# A nanobody against a LexA repressor DNA-binding domain

The target was a LexA repressor DNA-binding domain-containing protein from Chloroflexota.

Target sequence: MMNLSDRQQRILEFIRDYLDKRNYPPSIREIGIAAGISSTSVVNYNLDRLAEYALGTRPKEFAQYAPAA

Starting nanobody, numbered sequentially along the chain: QVKLEESGGGLVQAGGSLRLSCAASERPNVLYVDAWFRQAPGAEREFVAVINSFTGSTYYADSVKGRFTISRDNAKVTVYLQMNNLKREDTAVYFCAVLPIVEPDGKFEVESYWGQGTQVTVSS

Co-folded model of the target and the binder:
């Protein structure tokens, strides 16, 4: 089981809903507005943490995956 | 459904370069990463490189760091692996993958899409 922040959950739900309606991903700024984040750097940080978290929970061949610092 | 097709593999001399391509038929409707893996004869499949398709952030296995570069073409949903200074130990079948983050519907499970693989052979 994974433990995502409320902000991170809002990001994932927004991206899913956006892509259900469109053939292209939302901008970093659009994600920020939807998640209540004013800084695009903070949005990027959360997107990278989400990717790292998901990779760390995958099968053994991913278990030693480490995020870039 | 996402279908992936690798291309660009082949025979190359040690010290040479090769660029692999991975074309996707469509994009998943979630946050995802694009990755390259490889499998040498008699070995388990191993991680090579990953790029976050939304942020562009990259990460590499230690064995390829400084020699390989993962990138993507935003317009075509094509992912590349530029392989420089190739070594005999880089000989393997290379697979591209799309690794989506699963929707939060009570479980956080990851569904992956894989290509068929392309052979890279590095001769001495």
């Amino acid at each position: 089981m994974m433990n995502l922040s409320d902000r991170q959950q809002r990001i994932l739900e927004f991206i899913r809903d956006y892509l259900d309606k469109r053939n292209y991903p939302p901008s970093i700024r659009e994600i920020g507005i939807a998640a209540g984040i004013s800084s695009t750097s903070v949005v990027n940080y959360n997107l990278d943490r989400l990717a790292e978290y998901a990779l760390g929970t995958r099968p053994k061949e991913f278990a030693q995956y480490a995020p870039a610092a | 459904q996402v279908k992936l097709e690798e291309s660009g593999g082949g025979l190359v001399q040690a010290g040479g370069s090769l660029r692999l391509s991975c074309a996707a038929s469509e994009r998943p409707n979630v946050l995802y990463v694009d990755a390259w893996f490889r499998q040498a004869p008699g070995a388990e499949r191993e991680f090579v490189a990953v790029i976050n398709s939304f942020t562009g952030s990259t990460y590499y296995a230690d064995s390829v760091k400084g020699r390989f570069t993962i990138s993507r073409d935003n317009a075509k949903v094509t992912v590349y692996l530029q392989m420089n200074n190739l070594k005999r130990e880089d000989t393997a079948v290379y697979f591209c993958a799309v690794l989506p983050i699963v929707e939060p519907d009570g479980k956080f499970e990851v569904e992956s899409y894989w290509g068929q693989g392309t052979q890279v052979t590095v001769s001495s």

All structures and binding outcomes here were predicted by computation, and none was measured in an experiment.

## Round 1

Swapping N to H at position 52 and T to L at position 55 gave a predicted disadvantage against the starting design. In the binder's CDR2, both original residues had hydrogen-bonded to target D48, and N52 also to the backbone of target L47. The variant could not be placed reliably, but larger side chains may have disrupted this polar network.

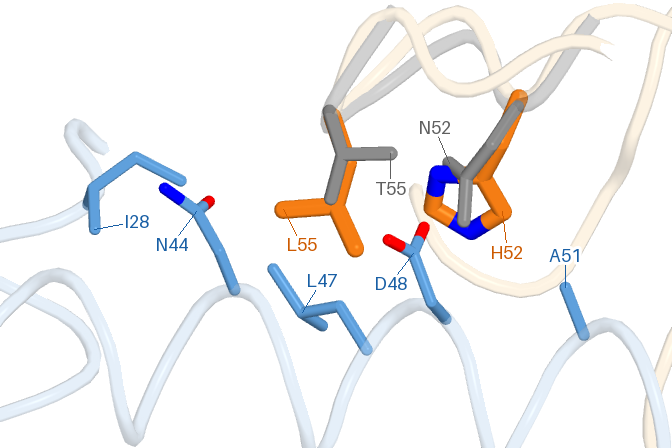
The swaps N to H at 52 and T to L at 55, overlaid on the earlier pose near target L47 and D48, with old side chains gray, new ones orange and target residues blue. Each close-up shows one of several predicted models, with close polar atoms joined by dashes; only those that persist from model to model count as bonds in the text.

## Round 2

With L to R at position 31 and F to Y at position 108, predicted binding deteriorated. Binder L31 in CDR1 had nestled against target L12, L47 and L50, and binder F108 in CDR3 against target M2, L4 and L12. Both swaps brought polar groups to greasy surfaces, so either could have been responsible; the new contacts were uncertain.

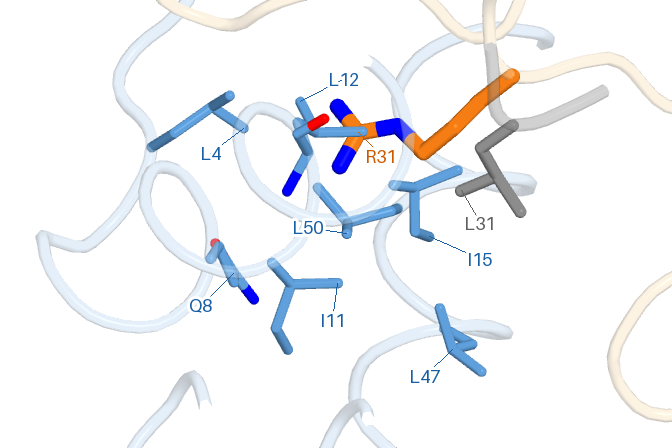
L to R at 31, overlaid on the earlier pose near target L12, L47 and L50.

## Round 3

For N to L at position 29 with L to R at position 31, the prediction was a loss of affinity. Binder N29 had rested on target L19. No dependable pose emerged. The recurrence of binder R31 cast suspicion on burying a charge among leucines, although that swap was never tried alone.

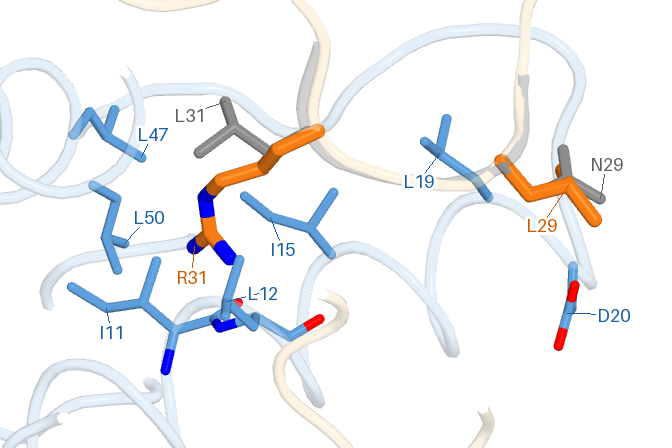
N to L at 29 and L to R at 31, overlaid on the earlier pose near target L12, L19 and L47.

## Round 4

Set against the best design so far, L to E at position 99 was predicted to bind less well. Binder L99 in CDR3 had touched target L55 and R58, with a backbone hydrogen bond to the latter. Glutamate might have paired with that arginine, but the variant's placement was doubtful, and losing nonpolar contact probably mattered more.

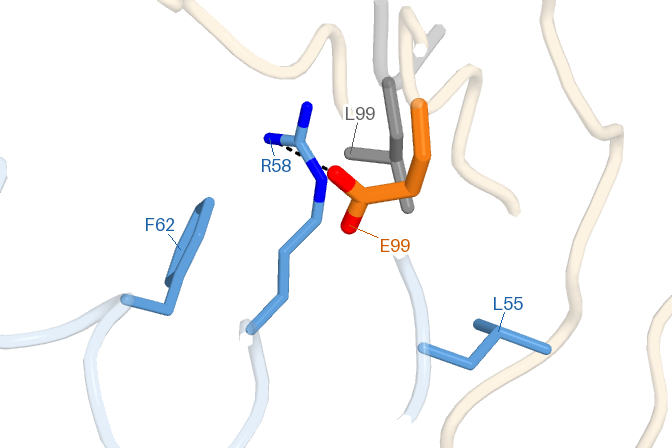
L to E at 99, with target L55, R58 and F62.

## Round 5

After N to E at position 29, modelled binding weakened. A longer, charged side chain was plausibly a poor neighbour for target L19, though the model did not settle on a binding geometry.

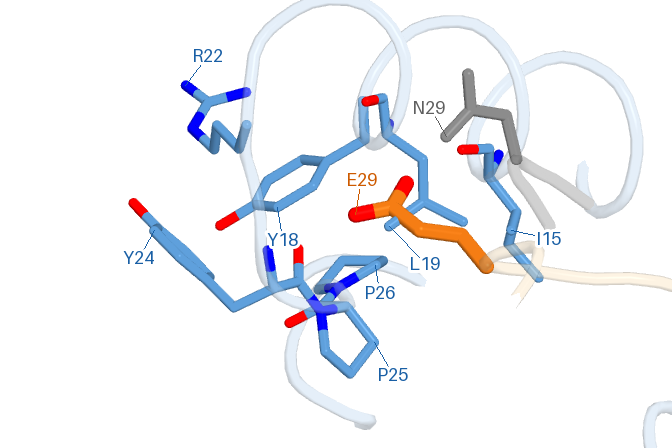
N to E at 29, overlaid on the earlier pose near target L19, R22 and Y24.

## Round 6

The swap of N to D at position 52 brought a predicted drop in affinity. The variant's contacts were unresolved. Aspartate keeps asparagine's shape but cannot donate its side-chain hydrogen bonds to target D48 and the L47 backbone, and its charge would probably repel D48.

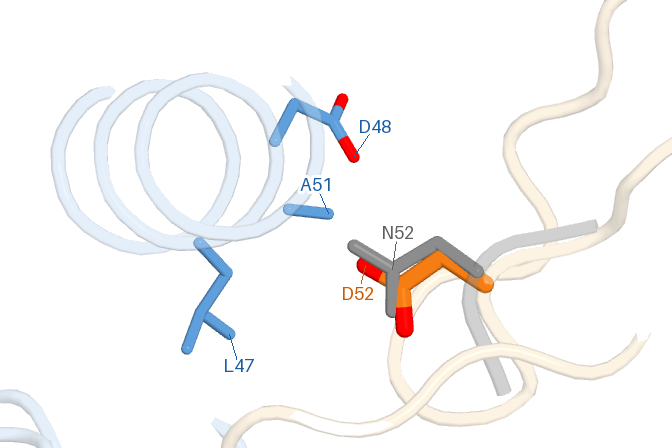
N to D at 52, overlaid on the earlier pose near target L47, D48 and A51.

## Round 7

Combining T to S at position 55 with F to V at position 108 produced a predicted near tie with the best design so far, and neither swap was kept. Serine retained the hydroxyl that binder T55 had offered target D48, while valine remained nonpolar. That may explain the tolerance, but the pose was too uncertain to confirm it.

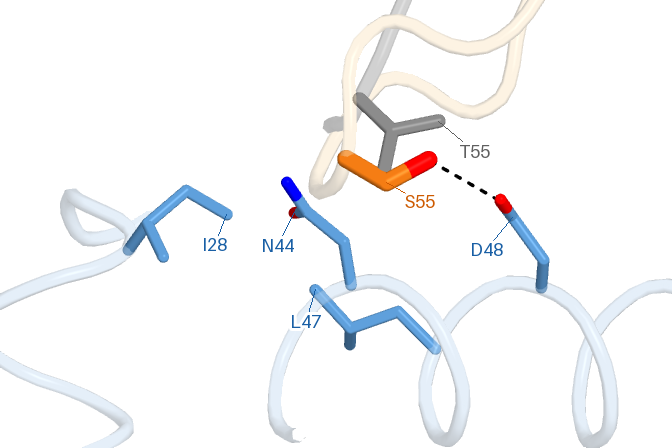
T to S at 55, with target N44, L47 and D48.

## Round 8

With L to E at position 99 and S to D at position 112, computed binding declined. Binder S112 had hydrogen-bonded to target R58. Two acids near that arginine yielded no trustworthy pose, and binder E99, already unfavorable alone, could have accounted for the result.

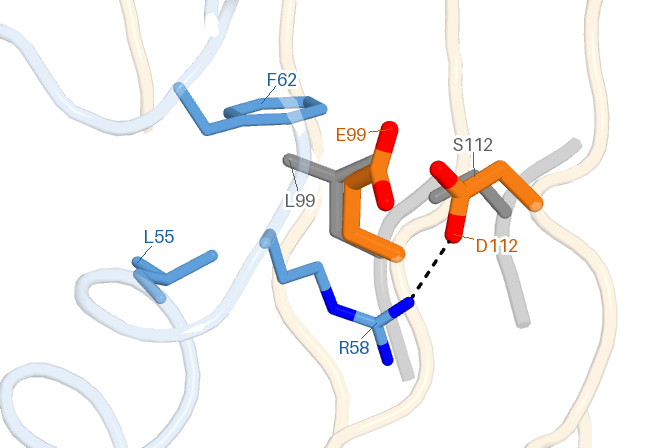
L to E at 99 and S to D at 112, with target L55, R58 and F62.

## Round 9

For I to P at position 101 with F to E at position 108, affinity was predicted to fall. Binder I101 had lain against target L12, L50 and A54. Proline could have distorted CDR3, and glutamate would have brought charge to the nonpolar patch around target M2 and L4. With the pose unclear, the effects could not be separated.

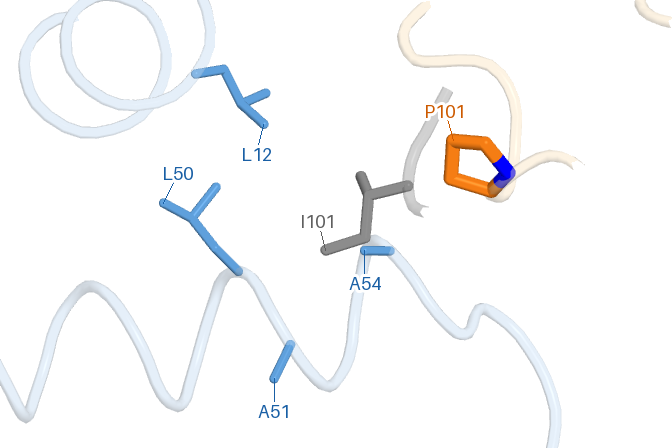
I to P at 101, with target L12, L50 and A54.

## Round 10

When F to V at position 54 was compared with the best design so far, the predicted advantage stayed with the latter. The ring of binder F54 in CDR2 had covered target I15, P25 and P26. Valine was probably too short to span them, although its own contacts could not be established.

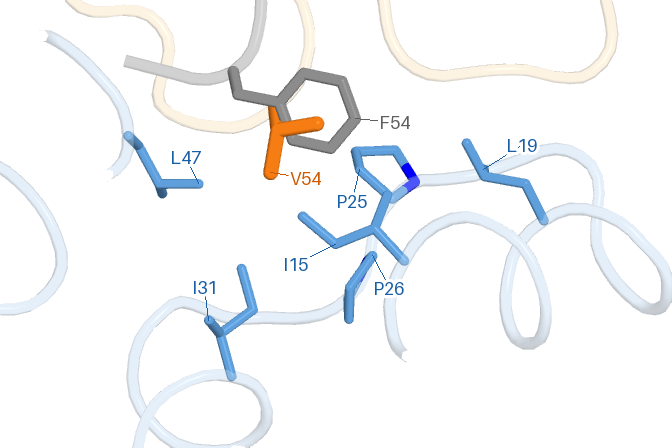
F to V at 54, with target I15, P25 and P26.

## Round 11

After V to Q at position 110, predicted binding remained about the same, and the starting design was retained. Binder V110 in CDR3 had leaned on target R58. Glutamine's placement was uncertain, but the result suggested little dependence on valine here.

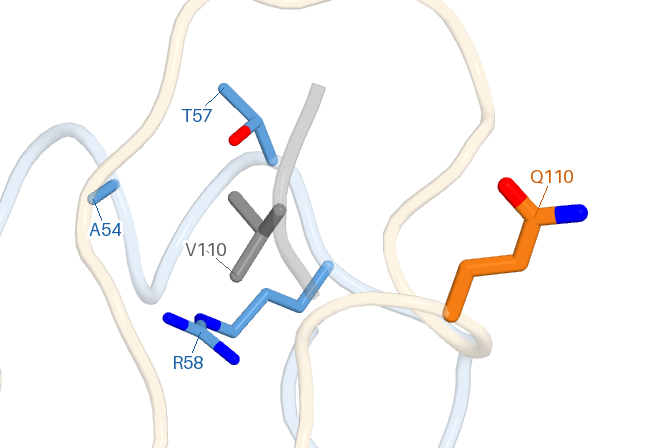
V to Q at 110, overlaid on the earlier pose near target A54, T57 and R58.

## Round 12

Swapping S to R at position 57 and L to I at position 99 gave a large predicted gain of affinity, and both were carried forward. In CDR2, binder R57 lay against target D48, replacing serine's hydrogen bond. Binder I99 met target F62 instead of L55 and R58.

Binder Y32, F37 and F47 gained contacts with target L19, E61 and F62, respectively, while a few contacts elsewhere disappeared. A positive charge beside an acid and closer packing around target F62 could both have helped, but neither swap was isolated.

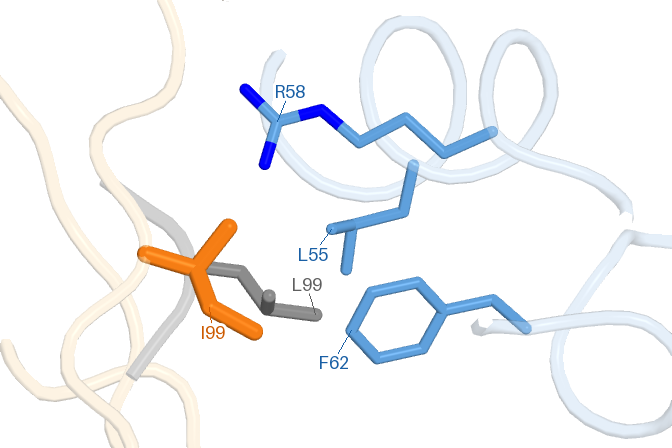
L to I at 99, with target L55, R58 and F62.

## Round 13

Against the new best design so far, V to F at position 30 with G to N at position 106 was at a large predicted disadvantage. Binder V30 had only grazed target I15 and L19, while binder G106 had shared a backbone hydrogen bond with target M2. No convincing pose was found. The ring may have crowded CDR1, or the CDR3 turn may have needed glycine's flexibility.

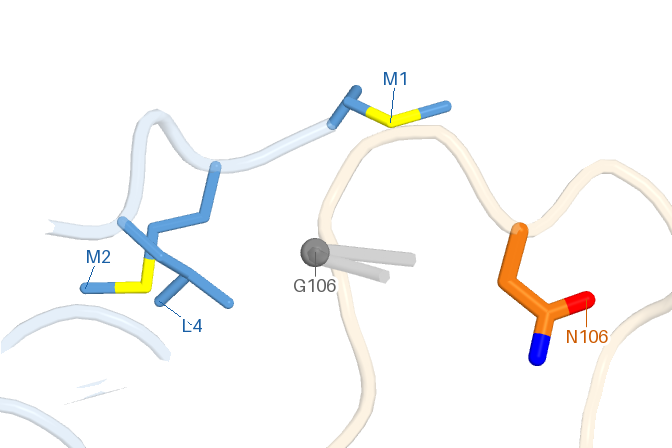
G to N at 106, overlaid on the earlier pose near target M1, M2 and L4.

## Round 14

With L to F at position 31, predicted binding improved, and the swap was kept. Binder F31 preserved contact with target L12 and L47, gave up L50, and reached I15 and A51. The broader ring probably filled this hydrophobic site better. Elsewhere, binder R57 gained a salt bridge with target E52, while binder F54 lost target L19, and binder I101 and F108 lost target A54.

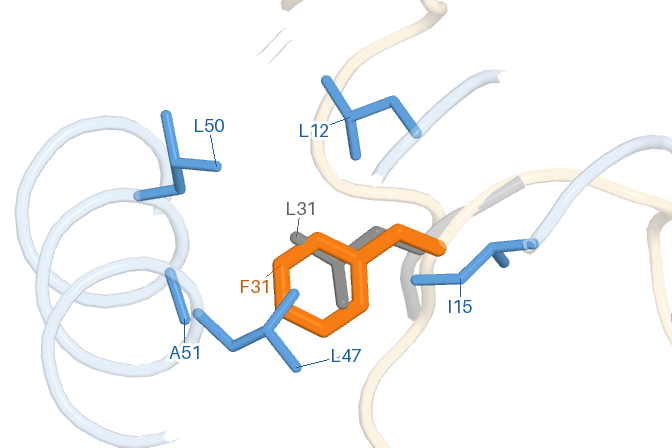
L to F at 31, with target L12, I15, L47 and A51.

## Round 15

For V to A at position 50, the prediction was a large loss of affinity. Binder V50 in CDR2 had pressed against target Y65, whereas alanine touched target L55 in a shifted pose. Binder N29 traded a hydrogen bond to target D20 for one to the L19 backbone, and binder Y32 lost target L19. Valine's bulk apparently helped hold the whole arrangement in register.

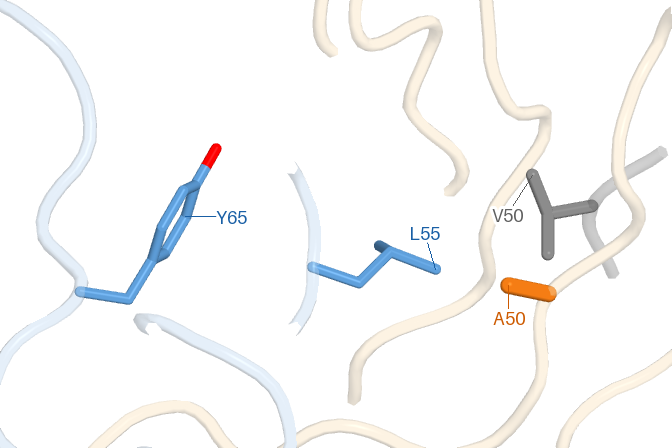
V to A at 50, with target L55 and Y65.

## Round 16

Pairing N to L at position 29 with V to I at position 33 left the variant far behind the best design so far in predicted binding. Leucine could not reproduce the hydrogen bond from binder N29 to target D20, and isoleucine may have crowded target L55, which binder V33 had touched. Lacking a reliable pose, both explanations remained tentative.

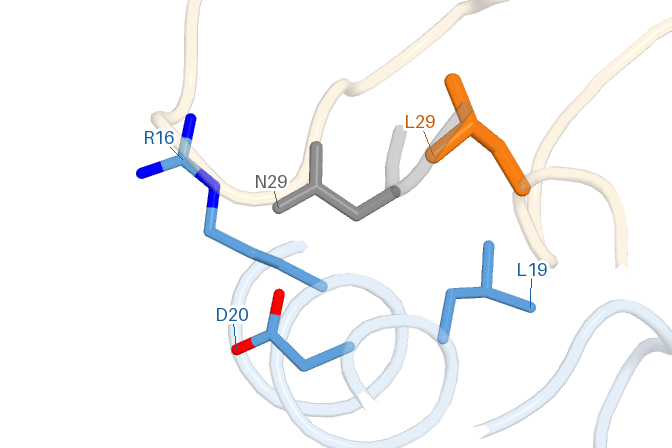
N to L at 29, overlaid on the earlier pose near target R16, L19 and D20.

## What the target favored

The best design overall carried L to F at position 31, S to R at position 57 and L to I at position 99. It had a confidently modelled interface and was predicted to bind far better than the start.

Final sequence: QVKLEESGGGLVQAGGSLRLSCAASERPNVFYVDAWFRQAPGAEREFVAVINSFTGRTYYADSVKGRFTISRDNAKVTVYLQMNNLKREDTAVYFCAVIPIVEPDGKFEVESYWGQGTQVTVSS

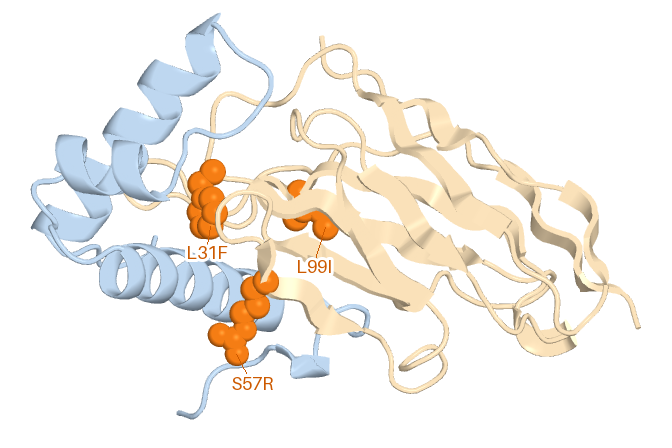
The final complex, with the target pale blue, the binder pale orange and the changed side chains as orange spheres.

The predictions favored nonpolar bulk on two surfaces. Binder F31 and F54 covered the patch formed by target L12, I15, P25, P26 and L47. Binder V50 and I99, with framework F37 and F47, met target F62 and Y65.

The target's acids suited hydrogen-bond donors or positive charge: binder N29 at D20, binder N52 and T55 at D48, and binder R57 at E52. The evidence for R57 and I99 came only from their combination.

The predictions argued against shrinking binder position 50 or 54, and against acids at 29, 52 or 99. Arginine at 31 and the loss of glycine at 106 were also suspect, though only from paired swaps.